The surface this nanobody covered lay on phosphoglycolate phosphatase from Fibrobacter, where stretches of strand and a short loop sat among helices. It offered a mixture of hydrophobic side chains, charged groups and exposed backbone. All the structures here were modeled, so every effect on binding is a prediction rather than a measurement.

The target sequence was: MNSKADIQALVAQKDLFIFDLDGTLFNTLGDLAPAVNFAMRKFGLKEHDNETVRSFIGNGSMNLIRRAVSNALGLGWPKLESMTIGDIDIAQVHQVYSQFYWENCTAHTVPYEGVVEFIERLRSQAKRVAMVTNKPVKPSEIILQKFNLLKHFDAYLCGDTSPERKPSPAGIQAILKQLGTDPKKALMIGDDTPDVMASKNAGIDCVALLEGFGKPENLLPLEPPYTIGHIKDFPY

The starting nanobody was: QVQLVETGGGLVQPGGSLRLSCTASGFSFSIFPMTWYRQAPGKQRELVAVIGASGIVSNYTDSVRGRFTISRDNTKNMVYLQMNSLKPEDTAVYYCNVRSLSSWGQGTQVTVSS

Predicted starting complex, target first:
């Protein structure tokens, strides 16, 4: 892991900070798991414990549901485009999940330690703040607004508003273009392999968070240029 | 190129209503929060209302809360400001924008006078 001095020097060089949401800004598992399991019950499928649901997060809500359904049926890891697994229509399960999650996504969700303070400091230093997440826009905005963070974001691309999800660089590239930011002045901050890959594909630096939802054994082989534990480890 | 066109201003008596519209083009409207600002004569431009990309209202300045309503239609690239119970203090040129972009429209004049 990089030292605090290394990270302080990095932050000083950057003008734009791009965050993931799940596992980076917010611990969302306490609301994602009940929503997944509500949908499982509605379709007569077995429920998952929280750690199992955590392993499904990161590639958008359709893939969250594909993974949950496939696992409940005792099948392997699903193809990302599957619209039917077994006899289960994925779009129908996703609709039930999404309705519940939109109404319940702030019951247990909290920002990670240091997130509010770090974003407020970035804004006080006239740094730009953006988000690129595979999470849909509606729950993302609801969560950001609950903690009064929405006002700090200059732009964001979400799973249903971006032309392509991470690991594609498209969301990062769109943010850079719209904000007129030199790629050398941008920093991606995320906790999972889509974040590291999207930043490499876009040609920007990345700080990988080792204590989010992603597993270090999957992150470290990608050789992220910087690693820290989590947001609280950014120097104030 | 970014273009922001504000319409719907005018002269109205105290207690009246106006609906402002803003048409946006030249950027990916649906991924940005949108803000209405206003600038009264001799004063600095101030924030009036903020709406998130999906339509979640983020903020109203205190002097308009309960009287003004911000909304948006992403299918038309439009943002609106419904202004009710207008007061002389609301007299200003009103602008819409994205906070991080430096382009501004001409604005639309709202004048509240008896």

I number residues sequentially along each chain, without an antibody numbering scheme. At the outset, the binder's CDR1 lay against target A155, Y156, L157, T161 and Q178. CDR2 gathered around target E141 and Q145, while CDR3 reached R128 and the loop around D154. A script chose the substitutions, and each step was built on and compared with the best design so far, the incumbent.

Step 1 was F27L/V57I, at two binder residues that only grazed the target, F27 at Q178 and V57 at Q145. The change seemed to do nothing for predicted binding, so the starting design stayed. I57 settled against target E141, I142 and Q145, but its binder neighbors I56 and S58 lost packing. Contact was probably just redistributed along CDR2.

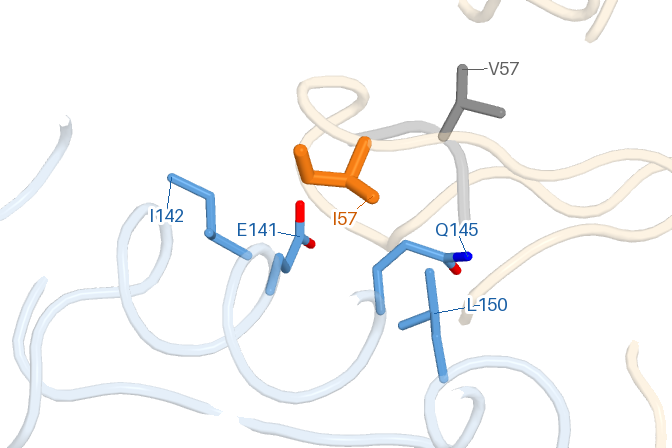
V57I is shown near target E141, I142, Q145 and L150, with the old binder laid onto the new pose, the old side chain gray, the new one orange and target residues blue. Throughout, dashed lines are the polar contacts of just the one model drawn; only those that persist from model to model count as bonds in the text.

Step 2 was A53N in CDR2, where alanine rested on target Y156 and hydrogen-bonded through its backbone to E141 and Y156. Taken on its own, A53N appeared to favor binding in the model, and it entered the incumbent. Asparagine kept those contacts and added hydrogen bonds to the backbone and side chain of Y156, while CDR1 gained contact with target Q178. Fuller engagement of the tyrosine may explain the gain.

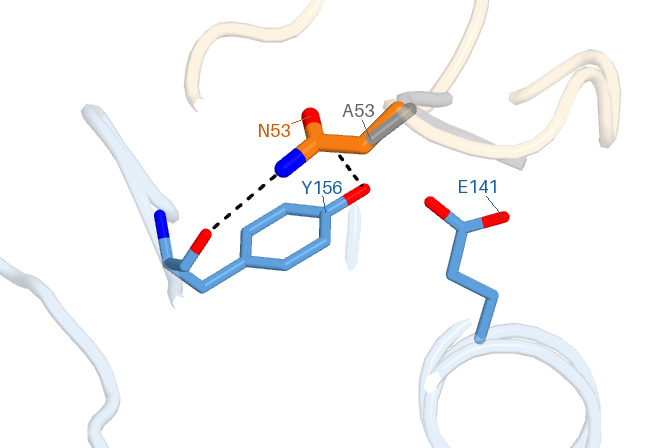
A53N is shown beside target E141 and Y156.

Step 3, P33Q/N53V, replaced that asparagine along with a CDR1 proline that also lay on target Y156. The computed verdict was stabilizing for binding, and both substitutions were carried forward. Q33 hydrogen-bonded to the backbone of target L150 and F153 and packed against L150 and Y156. V53 gave up the asparagine's side-chain bonds, kept the backbone ones and reached target V137. A glutamine amide suits exposed backbone, which offers a plausible reason, although the two substitutions were not separated.

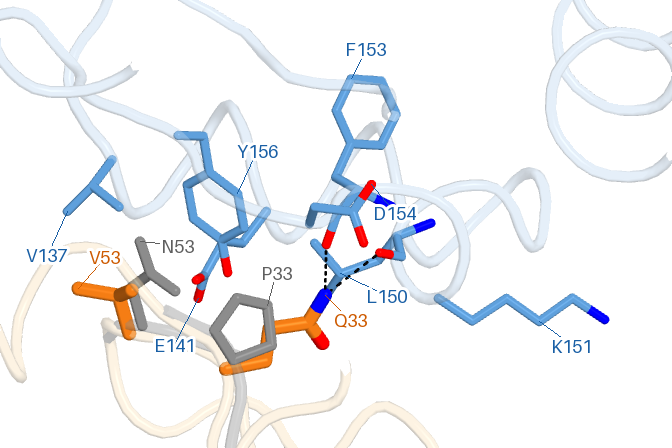
P33Q and N53V appear among target V137, E141, L150, F153 and Y156.

Step 4 tried V57I alone, with the valine still at the fringe of target Q145. The change seemed to make no difference to predicted binding, and the incumbent held. This time isoleucine merely brushed Q145, and binder I56 lost its packing on target I142. The extra carbon apparently found nothing useful to fill.

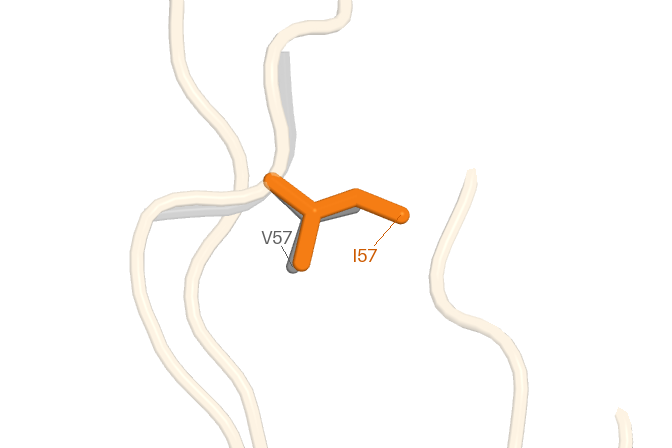
V57I is shown with no target residue near enough to draw.

Step 5 was Q33F/R99W. Binder Q33 held the target backbone at L150 and F153, while R99 in CDR3 bonded to the backbone of K151 and H152 and formed a salt bridge with D154, close to the like charge of target R123. Together, the substitutions appeared to disfavor modeled binding strongly, and were dropped. No reliable pose emerged, so I cannot describe new contacts. Bulky aromatics may have been poor replacements for polar groups facing this loop.

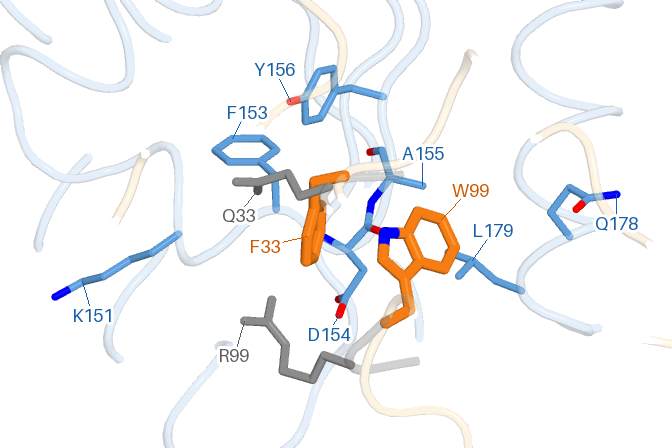
Q33F and R99W are laid onto the earlier design's pose, near target K151, F153, D154 and Y156.

Step 6 was S28L/S58N. Binder S28 touched target Q178 and bonded to it through both backbone and side chain; S58 made a backbone bond to target Q145 and lay against L150. The pair was predicted to stabilize binding, and this variant became the incumbent. L28 kept the backbone bond and packing at Q178, whereas N58 hardly reached Q145. Elsewhere, binder V57 gained packing on target E141 and I142, and S100 bonded to the backbone of D154, though other CDR2 packing was lost. These mixed shifts do not clearly explain the gain.

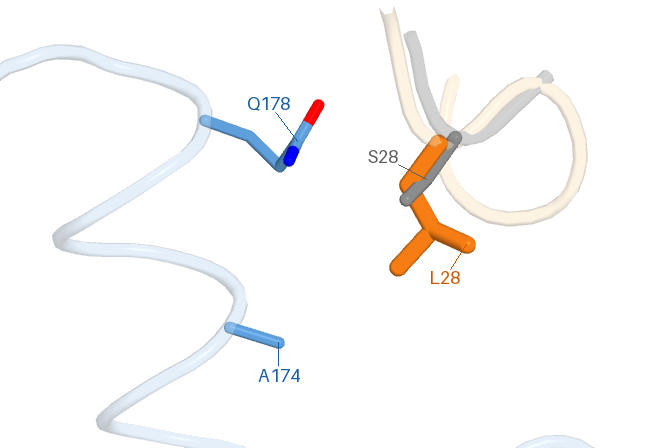
S28L is shown beside target A174 and Q178.

Step 7, Q33F/L101S, changed the glutamine bonded to target L150 and F153, plus a CDR3 leucine that skimmed Q178 and L179. The change seemed to hurt predicted binding badly, and the incumbent stayed. The variant could not be placed with confidence. Q33F had now featured in two large losses, which cast suspicion on it, although it had a partner each time.

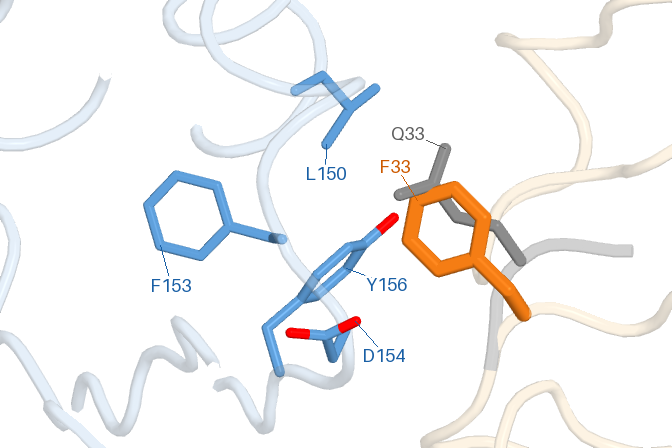
Q33F is shown with target L150, F153, D154 and Y156.

Step 8 was I31K/S100K. Binder I31 nestled against target A155, L157 and Q178 and paired backbone to backbone with Y156, while S100 hydrogen-bonded to R128 and D154. As a pair, the lysines appeared to weaken computed binding greatly, and neither was kept. There was no trustworthy pose to inspect. One lysine may have put charge on a hydrophobic patch, and the other may have been repelled by target R128.

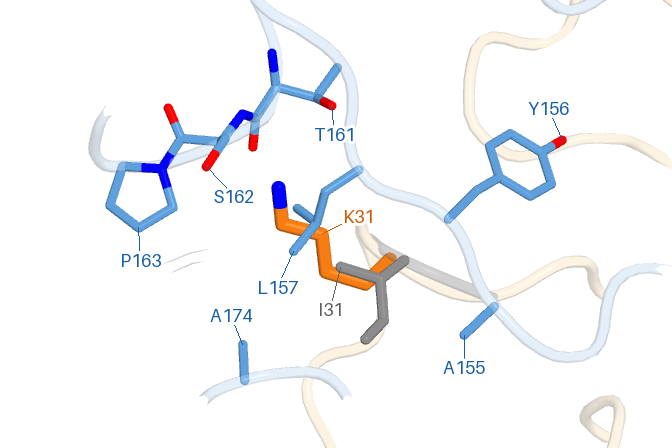
I31K is laid onto the earlier design's pose, near target A155, Y156, L157 and A174.

Step 9 was F27E/I56T, where binder F27 scarcely met target Q178 and I56 leaned on K138. The predicted verdict was strongly destabilizing, leaving the incumbent in place. E27 formed a salt bridge with target K177, but T56 only grazed K138 and E141. Binder L28 also lost its backbone bond to Q178, and S100 a bond to D154. An exposed salt bridge often contributes little, and this one probably could not repay those losses.

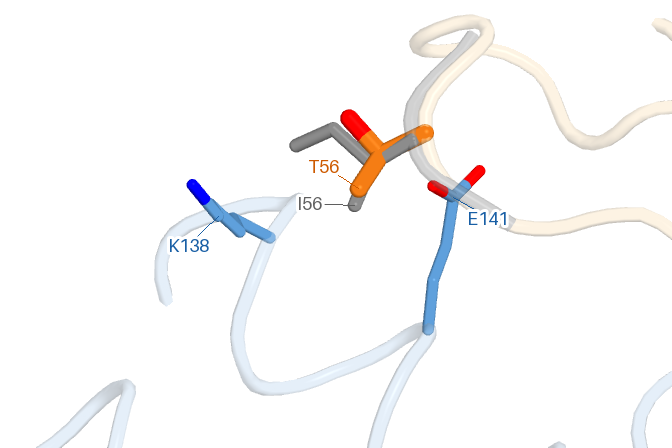
I56T is shown beside target K138 and E141.

Step 10, L28S/V53A, restored two starting residues. Binder L28 had been touching target Q178, and V53 had been resting on Y156 with backbone bonds to E141 and Y156. The change seemed to hurt modeled binding, so L28 and V53 remained. Both smaller residues kept the same contacts, and binder N58 even gained a backbone bond to target Q145. The contacts therefore do not explain the loss, though less buried hydrophobic surface might.

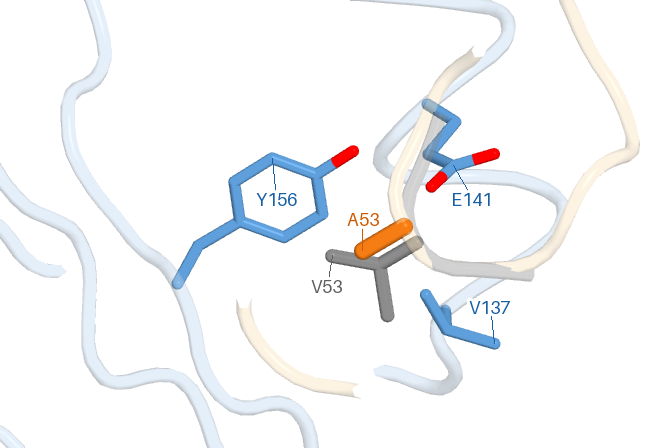
V53A is shown with target V137, E141 and Y156.

Step 11 was N58H/R99Q. Binder N58 sat at the edge of target Q145, and R99 by now made only glancing contact with K151. Taken together, the substitutions appeared neutral for predicted binding and were not adopted. H58 remained marginal, Q99 found no steady partner, and binder S100 lost a bond to target D154. The arginine's earlier salt bridge was apparently not something this incumbent relied on.

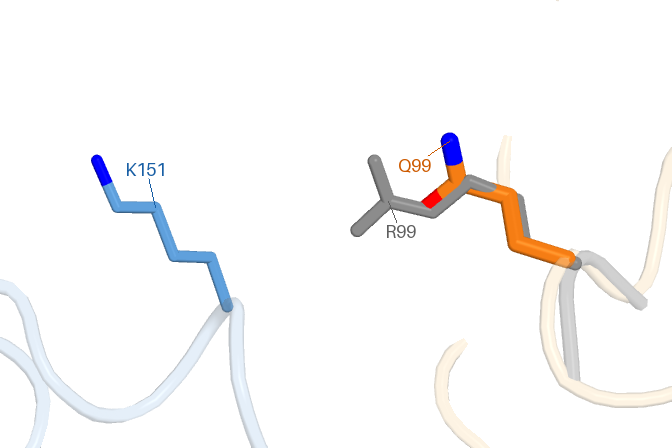
R99Q is shown near target K151.

Step 12 was G52N/R99Y, at binder residues that lightly touched the target, G52 at E141 and Y156, and R99 at K151. The computed verdict was severely destabilizing for binding, and the incumbent stood. N52 packed on and hydrogen-bonded to E141, and Y99 packed on K151 and bonded to its backbone. However, binder Q33 lost its packing on target L150 and its bond to F153, and V57 came away from I142. Either larger residue may have made its own contacts at the expense of more valuable ones.

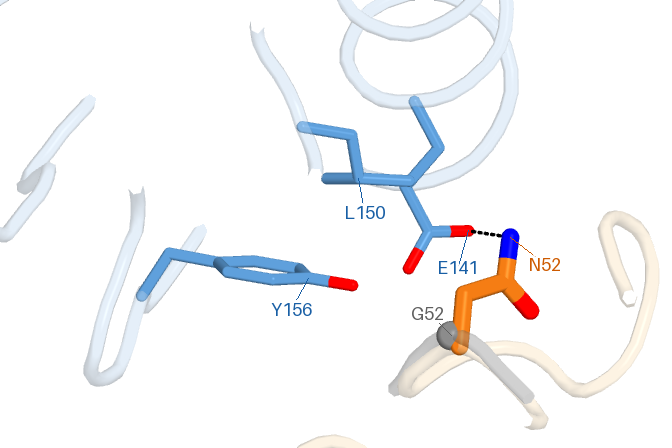
G52N is shown with target E141, L150 and Y156.

Step 13 was S100Q. The serine bonded through its backbone to target R128, and also engaged both the backbone and side chain of D154. The change seemed to hurt predicted binding, and it was discarded. Glutamine bonded to R128 and D154 through its side chain and reached L179, but the bonds involving backbone disappeared and CDR2 packing shifted. I infer that a compact residue here lets the binder's main chain sit closer to the target.

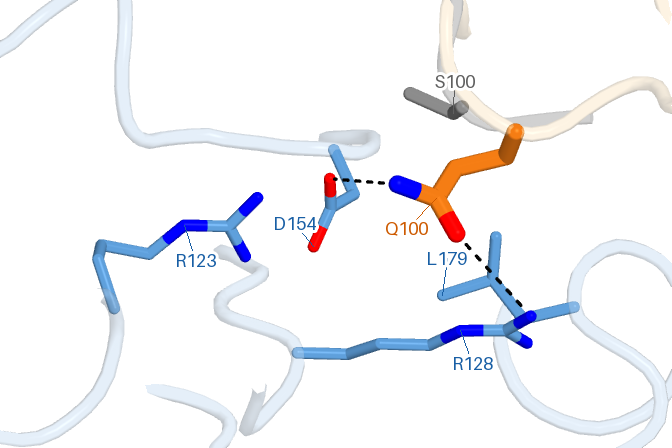
S100Q is shown among target R123, R128, D154 and L179.

Step 14 was I31R, replacing the isoleucine that lay on target A155, L157 and Q178 and paired with the backbone of Y156. Taken on its own, I31R appeared to disfavor binding sharply in the model, so I31 stayed. No dependable pose was found. This single substitution supported what the lysine pair had only suggested, that the patch probably cannot accommodate a long, positively charged side chain.

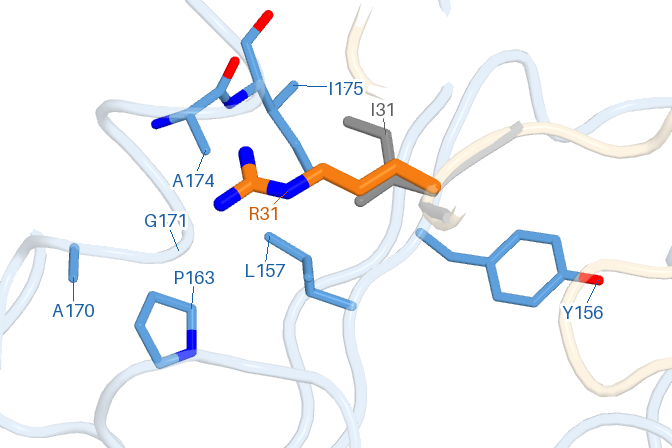
I31R is laid onto the earlier design's pose, near target Y156, L157, A174 and I175.

Step 15 was F27I/S54K. Binder F27 just brushed target Q178, while S54 touched V137 and held E141 through both backbone and hydroxyl. The variant was predicted to be far less stable in binding, and the incumbent was retained. I27 stayed peripheral. K54 lay against target V137 and T161 but lost the bonds to E141, forming no salt bridge despite its opposite charge, and binder S100 lost its bond to the D154 backbone. Releasing E141 seems the likeliest cause, though S54K was not tested alone.

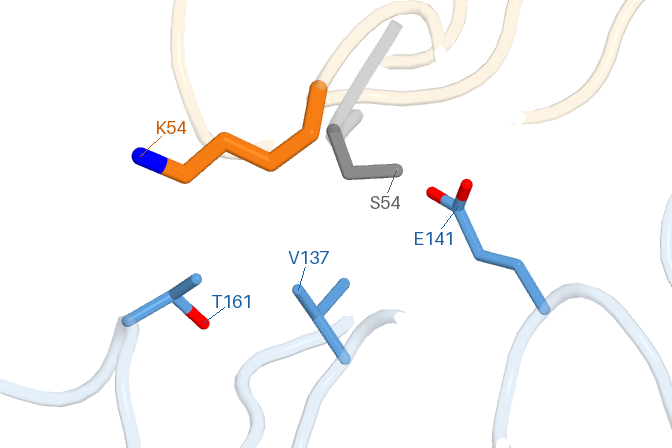
S54K is shown with target V137, E141 and T161.

Step 16 was G52S/S100P. Binder G52 hardly touched target E141 and Y156, while S100 hydrogen-bonded to R128 and D154. The change seemed to help predicted binding, and both substitutions joined the incumbent. S52 packed on E141 and hydrogen-bonded to it, and the contacts of binder Q33 survived, as they had not in step 12. P100 gave up the bonds to D154 but kept the packing there and the backbone bond to R128; binder V57 lost contact with target I142. Serine may have fitted beside E141 without crowding, and proline may have stiffened CDR3, but neither can take the credit alone.

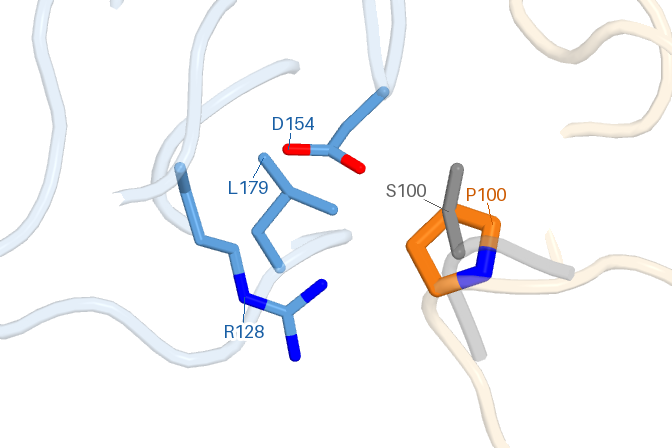
S100P is shown beside target R128, D154 and L179.

That incumbent was the best design overall, and was predicted to bind far better than the start, with a confidently modeled interface. It carried S28L/P33Q/G52S/A53V/S58N/S100P.

Its sequence was: QVQLVETGGGLVQPGGSLRLSCTASGFLFSIFQMTWYRQAPGKQRELVAVISVSGIVNNYTDSVRGRFTISRDNTKNMVYLQMNSLKPEDTAVYYCNVRPLSSWGQGTQVTVSS

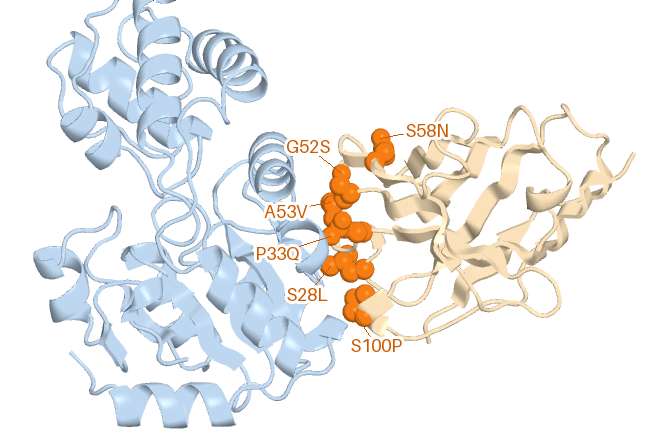
The whole final complex is shown with the target pale blue, the binder pale orange and the side chains that differ from the start as orange spheres.

So what did this target want from a binder? In CDR1, the predictions favored a hydrophobic I31 on target A155 and L157, with its backbone paired to Y156, and a Q33 amide bonded to the backbone of L150 and F153. Binder L28 and the never-varied F32 covered target Q178. In CDR2, they favored small hydrogen-bonding side chains at 52 and 54 around target E141, something larger than alanine at 53 against Y156, and hydrophobic packing from 56 and 57. In CDR3, they favored a compact residue at 100 that lay on target D154 and kept its backbone bond to R128. Many of these preferences rested on paired substitutions and remain inferences.

The predictions argued most directly against arginine at binder position 31 and glutamine at 100, and more tentatively against aromatics at 33 or 99 and lysine at 31, 54 or 100. Enlarging V57 to isoleucine brought nothing. Above all, they favored preserving the hold on target E141, Y156 and the nearby backbone over gaining a new contact at the rim.